Reshaping a minibinder against ribosomal protein uS8

The starting design was a 92-residue minibinder that lay against small ribosomal subunit protein uS8 of Dehalococcoides mccartyi, mainly through its second and third helices. All structures, and all gains or losses in binding, were computed rather than measured.

Target sequence: MISDPIADMLTRIRNGVMARHEVVIMPASRMKQYLAKVMKQEGFIAGYEVIGAKPKRQLKIVLRYDEGGASFVSGLERISKPGLRVYVQRGEIPRVYGGLGVAIVSTSKGVMTGSQAWRQGLGGELLCKVW

Starting design: QQQEQENRERQLRALEEYRRAIEERLRRRGYGEEGEQYMRQIDIMMRRMIERTMAVIREGEITPEEFEERMAEFIEWEEEIEERERRRRRRQ

Backbone model:
Amino acid sequence: MISDPIADMLTRIRNGVMARHEVVIMPASRMKQYLAKVMKQEGFIAGYEVIGAKPKRQLKIVLRYDEGGASFVSGLERISKPGLRVYVQRGEIPRVYGGLGVAIVSTSKGVMTGSQAWRQGLGGELLCKVW
Amino acid sequence: QQQEQENRERQLRALEEYRRAIEERLRRRGYGEEGEQYMRQIDIMMRRMIERTMAVIREGEITPEEFEERMAEFIEWEEEIEERERRRRRRQ
């Protein structure tokens, strides 16, 4: 049993990047798909898709590297955890490297970047930071 | 490829403006070893942001105009936070 599936997802991505893998695979979930969508929209990953059949569907994430072989993901940090949730109001949403990375927030209107939440006047659960 | 070059140049100008704003903020608080290391990381992240953005623009996820709007909003957000810190310091 994985006690923090989001932390597991971030660790799998980090390890895949360090090993220069083309893809990482993990058990699928809706939250992981929402996170992958944000990461794709921000350009950190090349894509994602759900593969396989129920009950063992997998989330396949296609990693992205530049021409020099450097990953577009420099780091990932889990913030809110099952044992210690972190909620932020609009004014408390952190900048990640002056805004060059992203905070990902779960809001009443969906999972989005901190900038998107700020723009909409929303706060929520601060899930992670990606840069 | 001419359009992609123009998009890259526009993004570089926007990112340079953002870098300048960050550098000015650090100068007000006093440069130190930590400030220099932070600026080096900002330079690295700027290069990576440019490459990320070019990829998503090429893929049609966002337009160059949407990227510029995001950067302007980040600058506004950073200035709002700095103003709050400035008011807090003046109360001392």

On the binder's second helix, Ile42, Met45, Met46 and Met49 gathered around the target loop carrying Tyr97 and Leu100, while Arg52 hydrogen-bonded to the target backbone. On the third, Trp77 rested between that loop and the target helix carrying Trp118. Salt bridges were scattered around these contacts. Each mutant was made from the running best, initially this design, and compared with it.

M46I was predicted to be binding-neutral. Isoleucine touched target Leu100 just as methionine had, suggesting that either greasy side chain could serve. Met46 stayed.

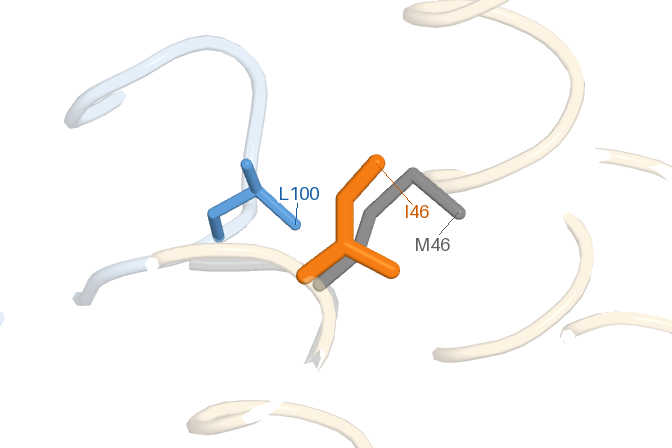
M46I beside target Leu100, with the old side chain gray, the new one orange and target residues blue. The close-ups each come from a single predicted structure, whose polar contacts are dashed; the text goes by what most predictions agree on, which may be fewer bonds.

The predicted effect of R48E with E76N was unfavorable for binding. Arg48 had only grazed target Ser71 and Ser74, and Glu76 had leaned on target Trp118. The mutant could not be placed reliably, leaving the cause unclear, and was dropped.

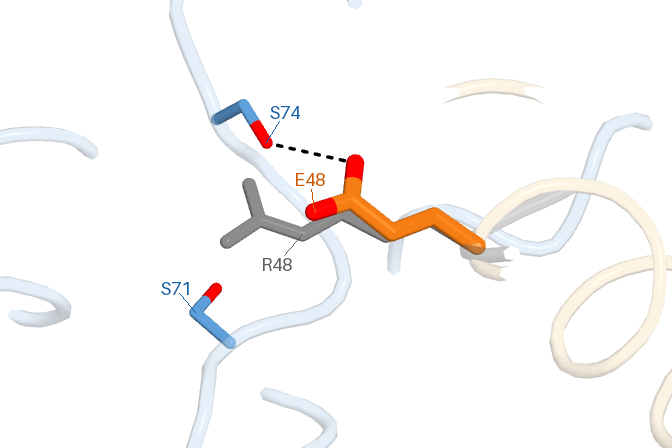
R48E with target Ser71 and Ser74.

With M45F, R52H and E80L, the modelled binder underperformed the running best. Again no trustworthy arrangement emerged. Histidine may be too short to reproduce Arg52's hydrogen bonds to the backbone of target Glu42 and Leu100, but the accompanying replacements could also have contributed.

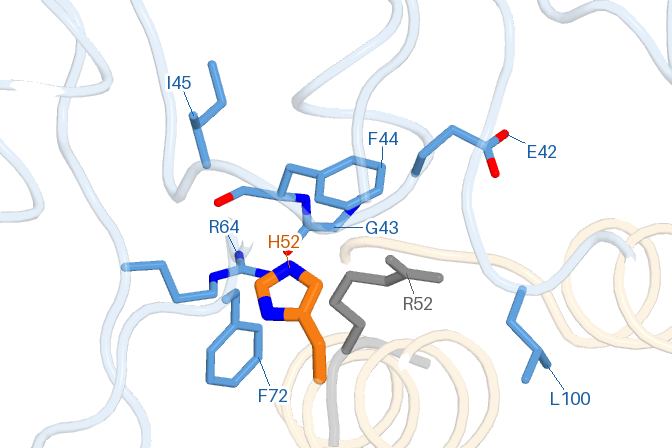
R52H laid onto the earlier design's pose, with target Glu42, Gly43, Phe44, Phe72 and Leu100.

M49F was a predicted gain for binding. Phenylalanine met target Leu100, as methionine had, but the binder shifted. Its Trp77 gained contacts with target Gly98 and Leu100 and a hydrogen bond to the Tyr97 backbone, while its Ile42 left Leu100. The broad, rigid ring may have seated the helices better. This became the running best.

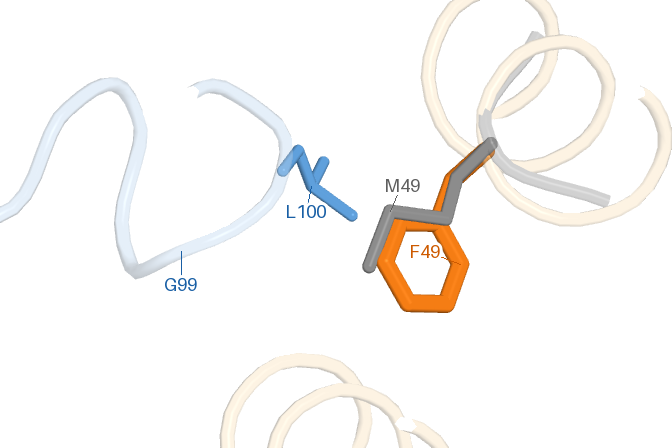
M49F with target Gly99 and Leu100.

The computed effect of E59V with E69R was unfavorable. Valine gave up Glu59's salt bridges to target Lys40 and Arg64, and Arg69 put a positive charge beside target Arg119, where glutamate had paired with it. The binder also moved. Both replacements plausibly spoiled the charge match, and neither was kept.

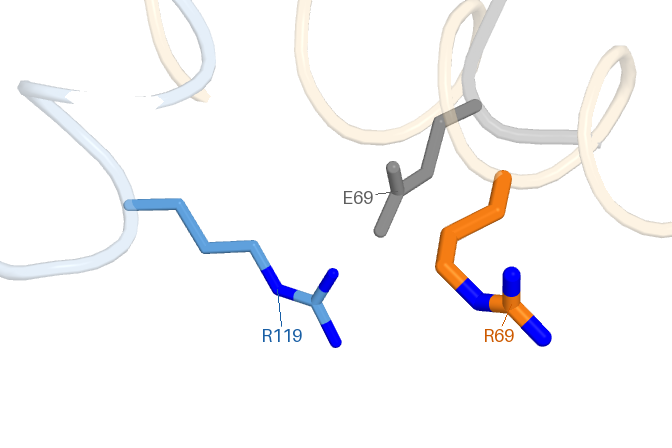
E69R beside target Arg119.

Carrying I42F, V56L and F74Q, the binder far outperformed the running best in the prediction. Phe42 reached target Tyr97 and Leu100, where isoleucine had lacked a steady contact. Leu56 settled against target Glu42 and Gly43, which valine had only brushed. Gln74 exchanged a glancing touch on target Leu100 for hydrogen bonds to target Arg95 and Ser115. As the binder shifted, its Tyr18 also engaged target Arg95 and Gly98. Longer reach and better polar pairing may both have helped, and all three were carried forward.

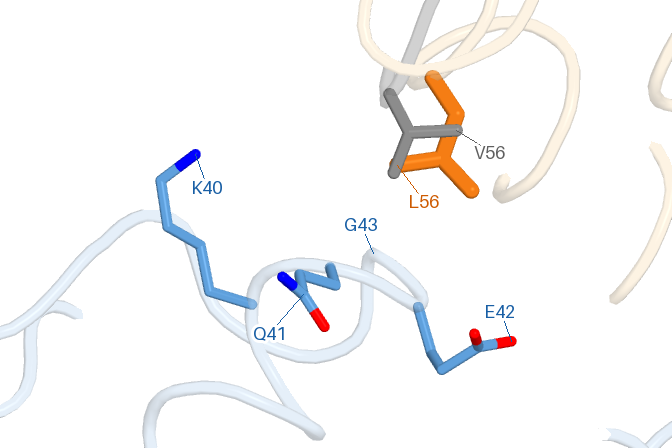
V56L with target Lys40, Gln41, Glu42 and Gly43.

M45K with R48Y was a computed gain for binding. Lysine kept methionine's contacts with target Tyr97, Leu100 and Trp131; its carbon chain can lie along aromatic rings while its charge stays in water. Tyr48 hardly met the target, giving up arginine's salt bridge to target Asp66 and hydrogen bond to the Ser71 backbone. These contacts did not explain the gain, but the pair joined the running best.

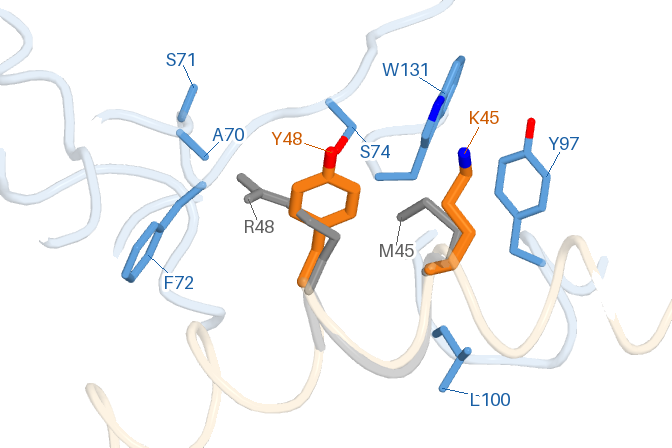
M45K and R48Y with target Ala70, Ser71, Ser74, Tyr97, Leu100 and Trp131.

The predicted effect of K45N with E78Y was strongly unfavorable. Asparagine retained lysine's three target neighbors. Tyr78 still lay against target Arg95 but could not form glutamate's salt bridge, a plausible cost that this mutant could not isolate.

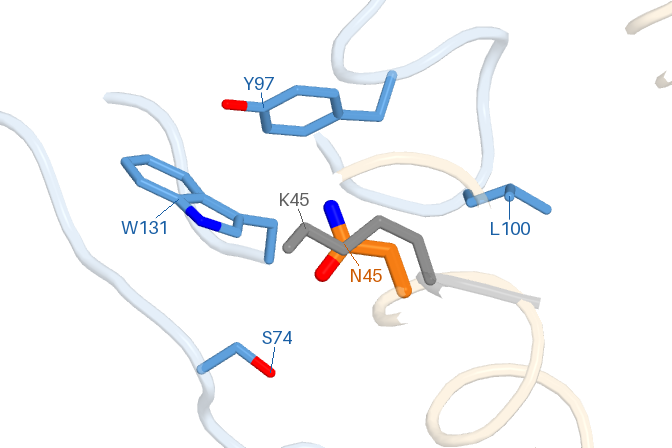
K45N with target Ser74, Tyr97, Leu100 and Trp131.

With R52Y alone, the modelled binder fell far short of the running best, and its position became uncertain. Arginine had lain against target Glu42, Gly43, Phe44 and Phe72 while hydrogen-bonding to the backbone of Glu42 and Leu100. A stiff ring with one hydroxyl probably could not replace that flexible, multiple donor.

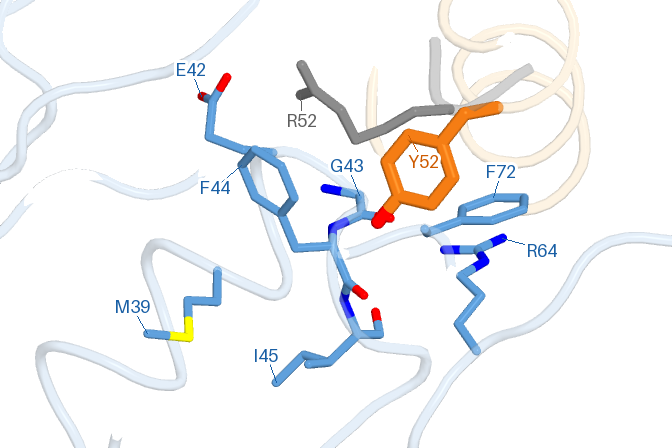
R52Y laid onto the earlier design's pose, with target Glu42, Gly43, Phe44 and Phe72.

F49L with E73Y was a large predicted loss for binding. Leucine still touched target Leu100 and tyrosine still touched target Arg119, but Glu73's salt bridge vanished, as did binder Tyr18's hydrogen bond to target Arg95. Losing either the ring at 49 or the charge at 73 could have been responsible.

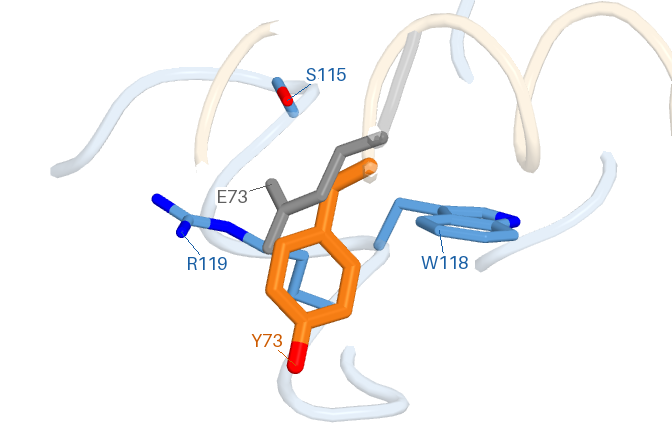
E73Y with target Ser115, Trp118 and Arg119.

The computed effect of F49I, R70K and E80W was strongly unfavorable. Ile49 kept the contact with target Leu100, and Lys70 the salt bridge to target Glu42. Trp80 lay against target Arg90, Gly91 and Trp118, but surrendered glutamate's salt bridge to Arg90 and hydrogen bond to Trp118. Added bulk apparently did not compensate, although the ring at 49 had also gone.

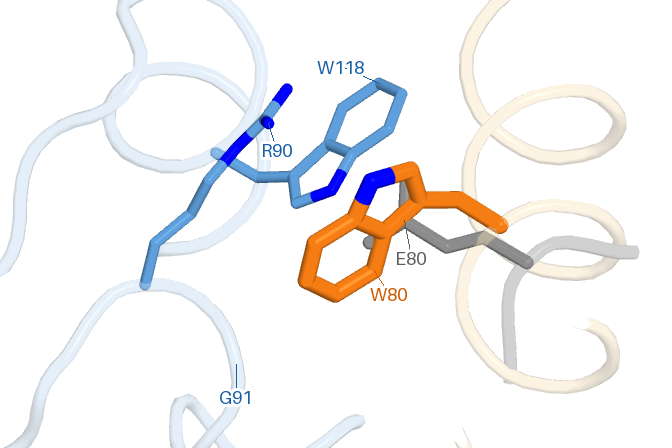
E80W with target Arg90, Gly91 and Trp118.

Given F42W and E78K, the binder was predicted to underperform the running best by a wide margin. Tryptophan touched target Leu100 but lost the contact phenylalanine now made with target Gly98. Lys78 turned a salt bridge with target Arg95 into a meeting of like charges. Poorer fit and repulsion were both likely contributors.

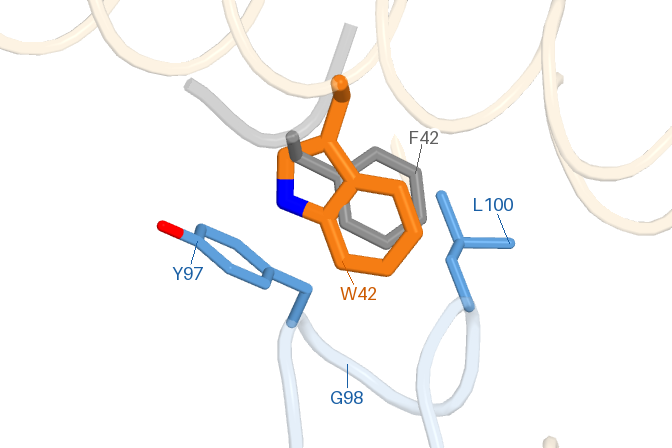
F42W with target Tyr97, Gly98 and Leu100.

K45L with W77G was a large computed loss. Leucine preserved lysine's contacts, whereas glycine abandoned nearly all of Trp77's contacts with target Ile93, Arg95, Gly114, Ser115 and Trp118. Removing that ring, and putting flexible glycine in a helix, seemed the likelier cause, though it was not tested alone.

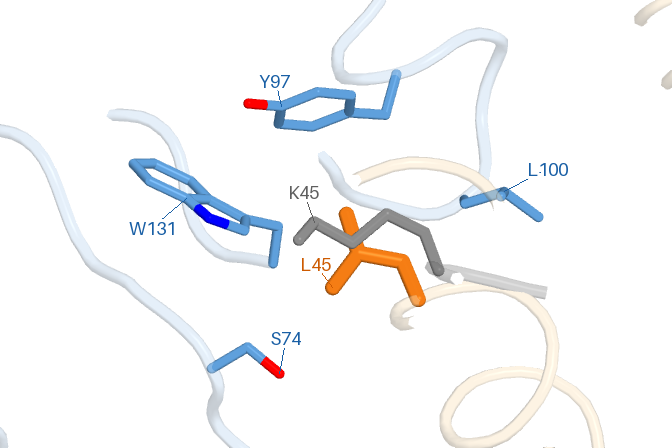
K45L with target Ser74, Tyr97, Leu100 and Trp131.

The predicted effect of F42Y was strongly unfavorable. Tyrosine kept phenylalanine's contacts with target Gly98 and Leu100, adding one with Tyr97 and a hydrogen bond to the Gly98 backbone, while binder Lys45 lost touch with Leu100. The contacts did not readily explain so large a drop. Burying a hydroxyl may have cost more than its new bond returned.

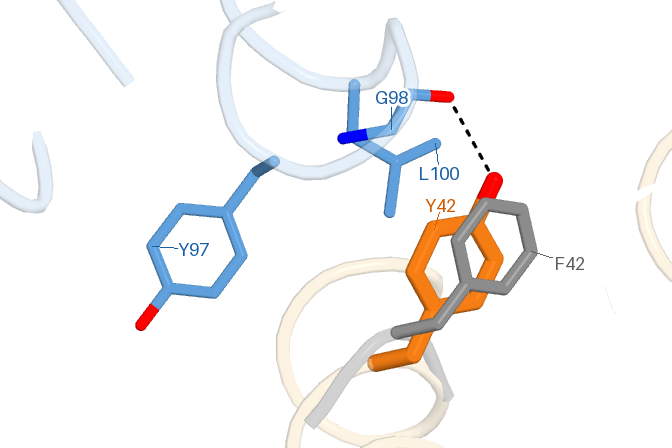
F42Y with target Tyr97, Gly98 and Leu100.

With A55S and E78Y, the modelled binder greatly underperformed the running best. Serine loosened alanine's contact with target Phe72, and Tyr78 again removed the salt bridge to target Arg95. Every mutant lacking Glu78 had fared much worse, suggesting that its charge mattered, though each carried a second replacement.

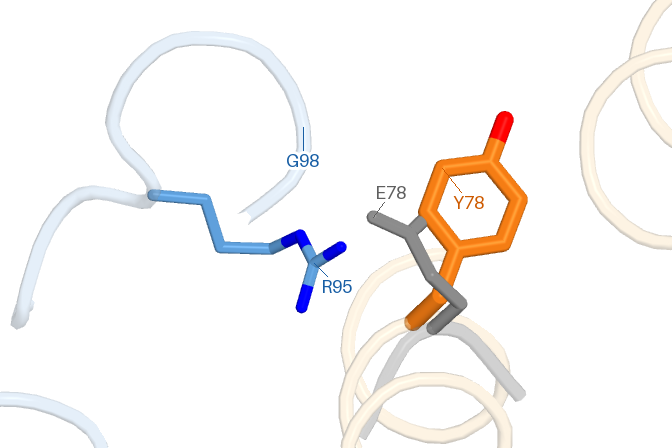
E78Y with target Arg95 and Gly98.

F42I with K45I was a predicted loss for binding. Ile42 touched target Tyr97 and Leu100 but not Gly98, and Ile45 kept lysine's partners. Binder Glu78 also stopped resting against target Arg95. The result fitted a preference for phenylalanine at 42 without isolating it.

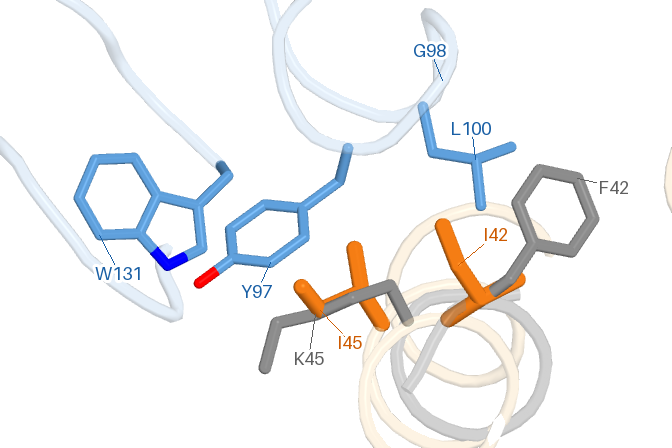
K45I and F42I with target Tyr97, Gly98, Leu100 and Trp131.

The computed effect of Y48H with E73L was unfavorable. Histidine gained a hydrogen bond to target Ser74, which tyrosine had merely skimmed. Leu73 spread across target Ser115, Trp118 and Arg119 but forfeited the salt bridge to Arg119, and binder Glu80 lost its hydrogen bond to Trp118. The lost polar pairings may have outweighed the new contacts.

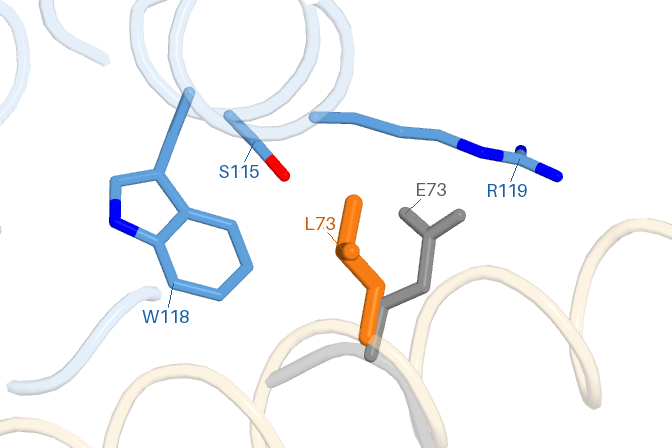
E73L with target Ser115, Trp118 and Arg119.

With K45Y, the binder was predicted to underperform the running best. Tyrosine kept target Tyr97 and Trp131 and reached Ser74, but both it and binder Met46 lost contact with target Leu100. The ring may have been too bulky to let the helix sit closely.

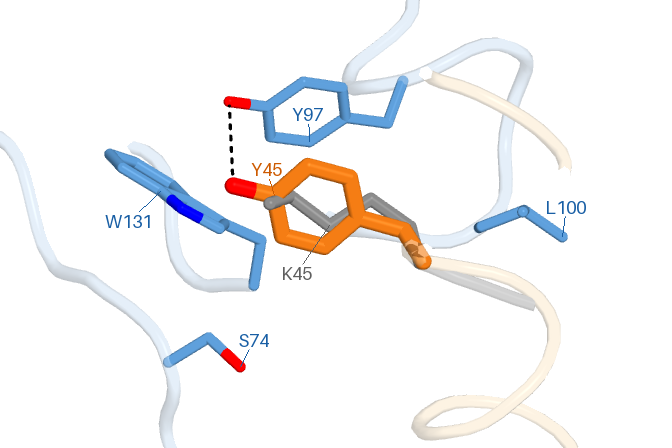
K45Y with target Ser74, Tyr97, Leu100 and Trp131.

The best design overall therefore carried I42F, M45K, R48Y, M49F, V56L and F74Q. Its interface was modelled with confidence, and it was predicted to bind far better than the start.

Final design: QQQEQENRERQLRALEEYRRAIEERLRRRGYGEEGEQYMRQFDIKMRYFIERTMALIREGEITPEEFEERMAEQIEWEEEIEERERRRRRRQ

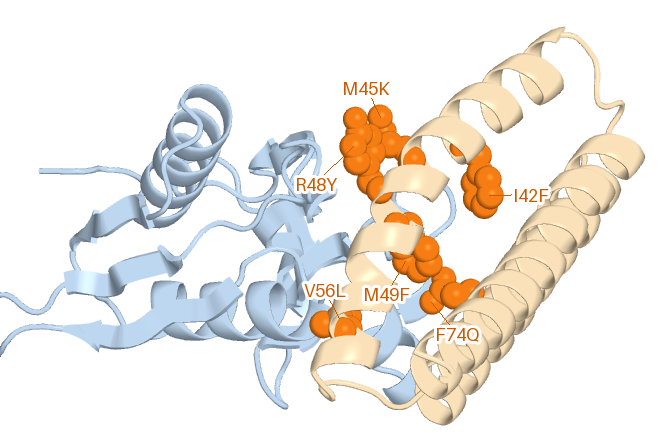
The final complex, with the target pale blue, the binder pale orange and side chains that differ from the start as orange spheres.

The predictions favored a hydrophobic cluster around target Leu100, with phenylalanine at binder positions 42 and 49, methionine or isoleucine at 46, and lysine at 45 alongside target Tyr97 and Trp131. They favored keeping binder Arg52 for its backbone hydrogen bonds and Trp77 for its broad contact. Leucine at 56 and a hydrogen-bonding glutamine at 74 were favored as part of a group.

Around that core, the predictions favored acidic binder residues facing the target's positive charges: Glu59 at Arg64, Glu73 at Arg119, Glu78 at Arg95 and Glu80 at Arg90, although this evidence came from combined replacements. They disfavored tyrosine at binder positions 42, 45 and 52, and mutants that placed positive charges beside target arginines or traded salt bridges for bulk.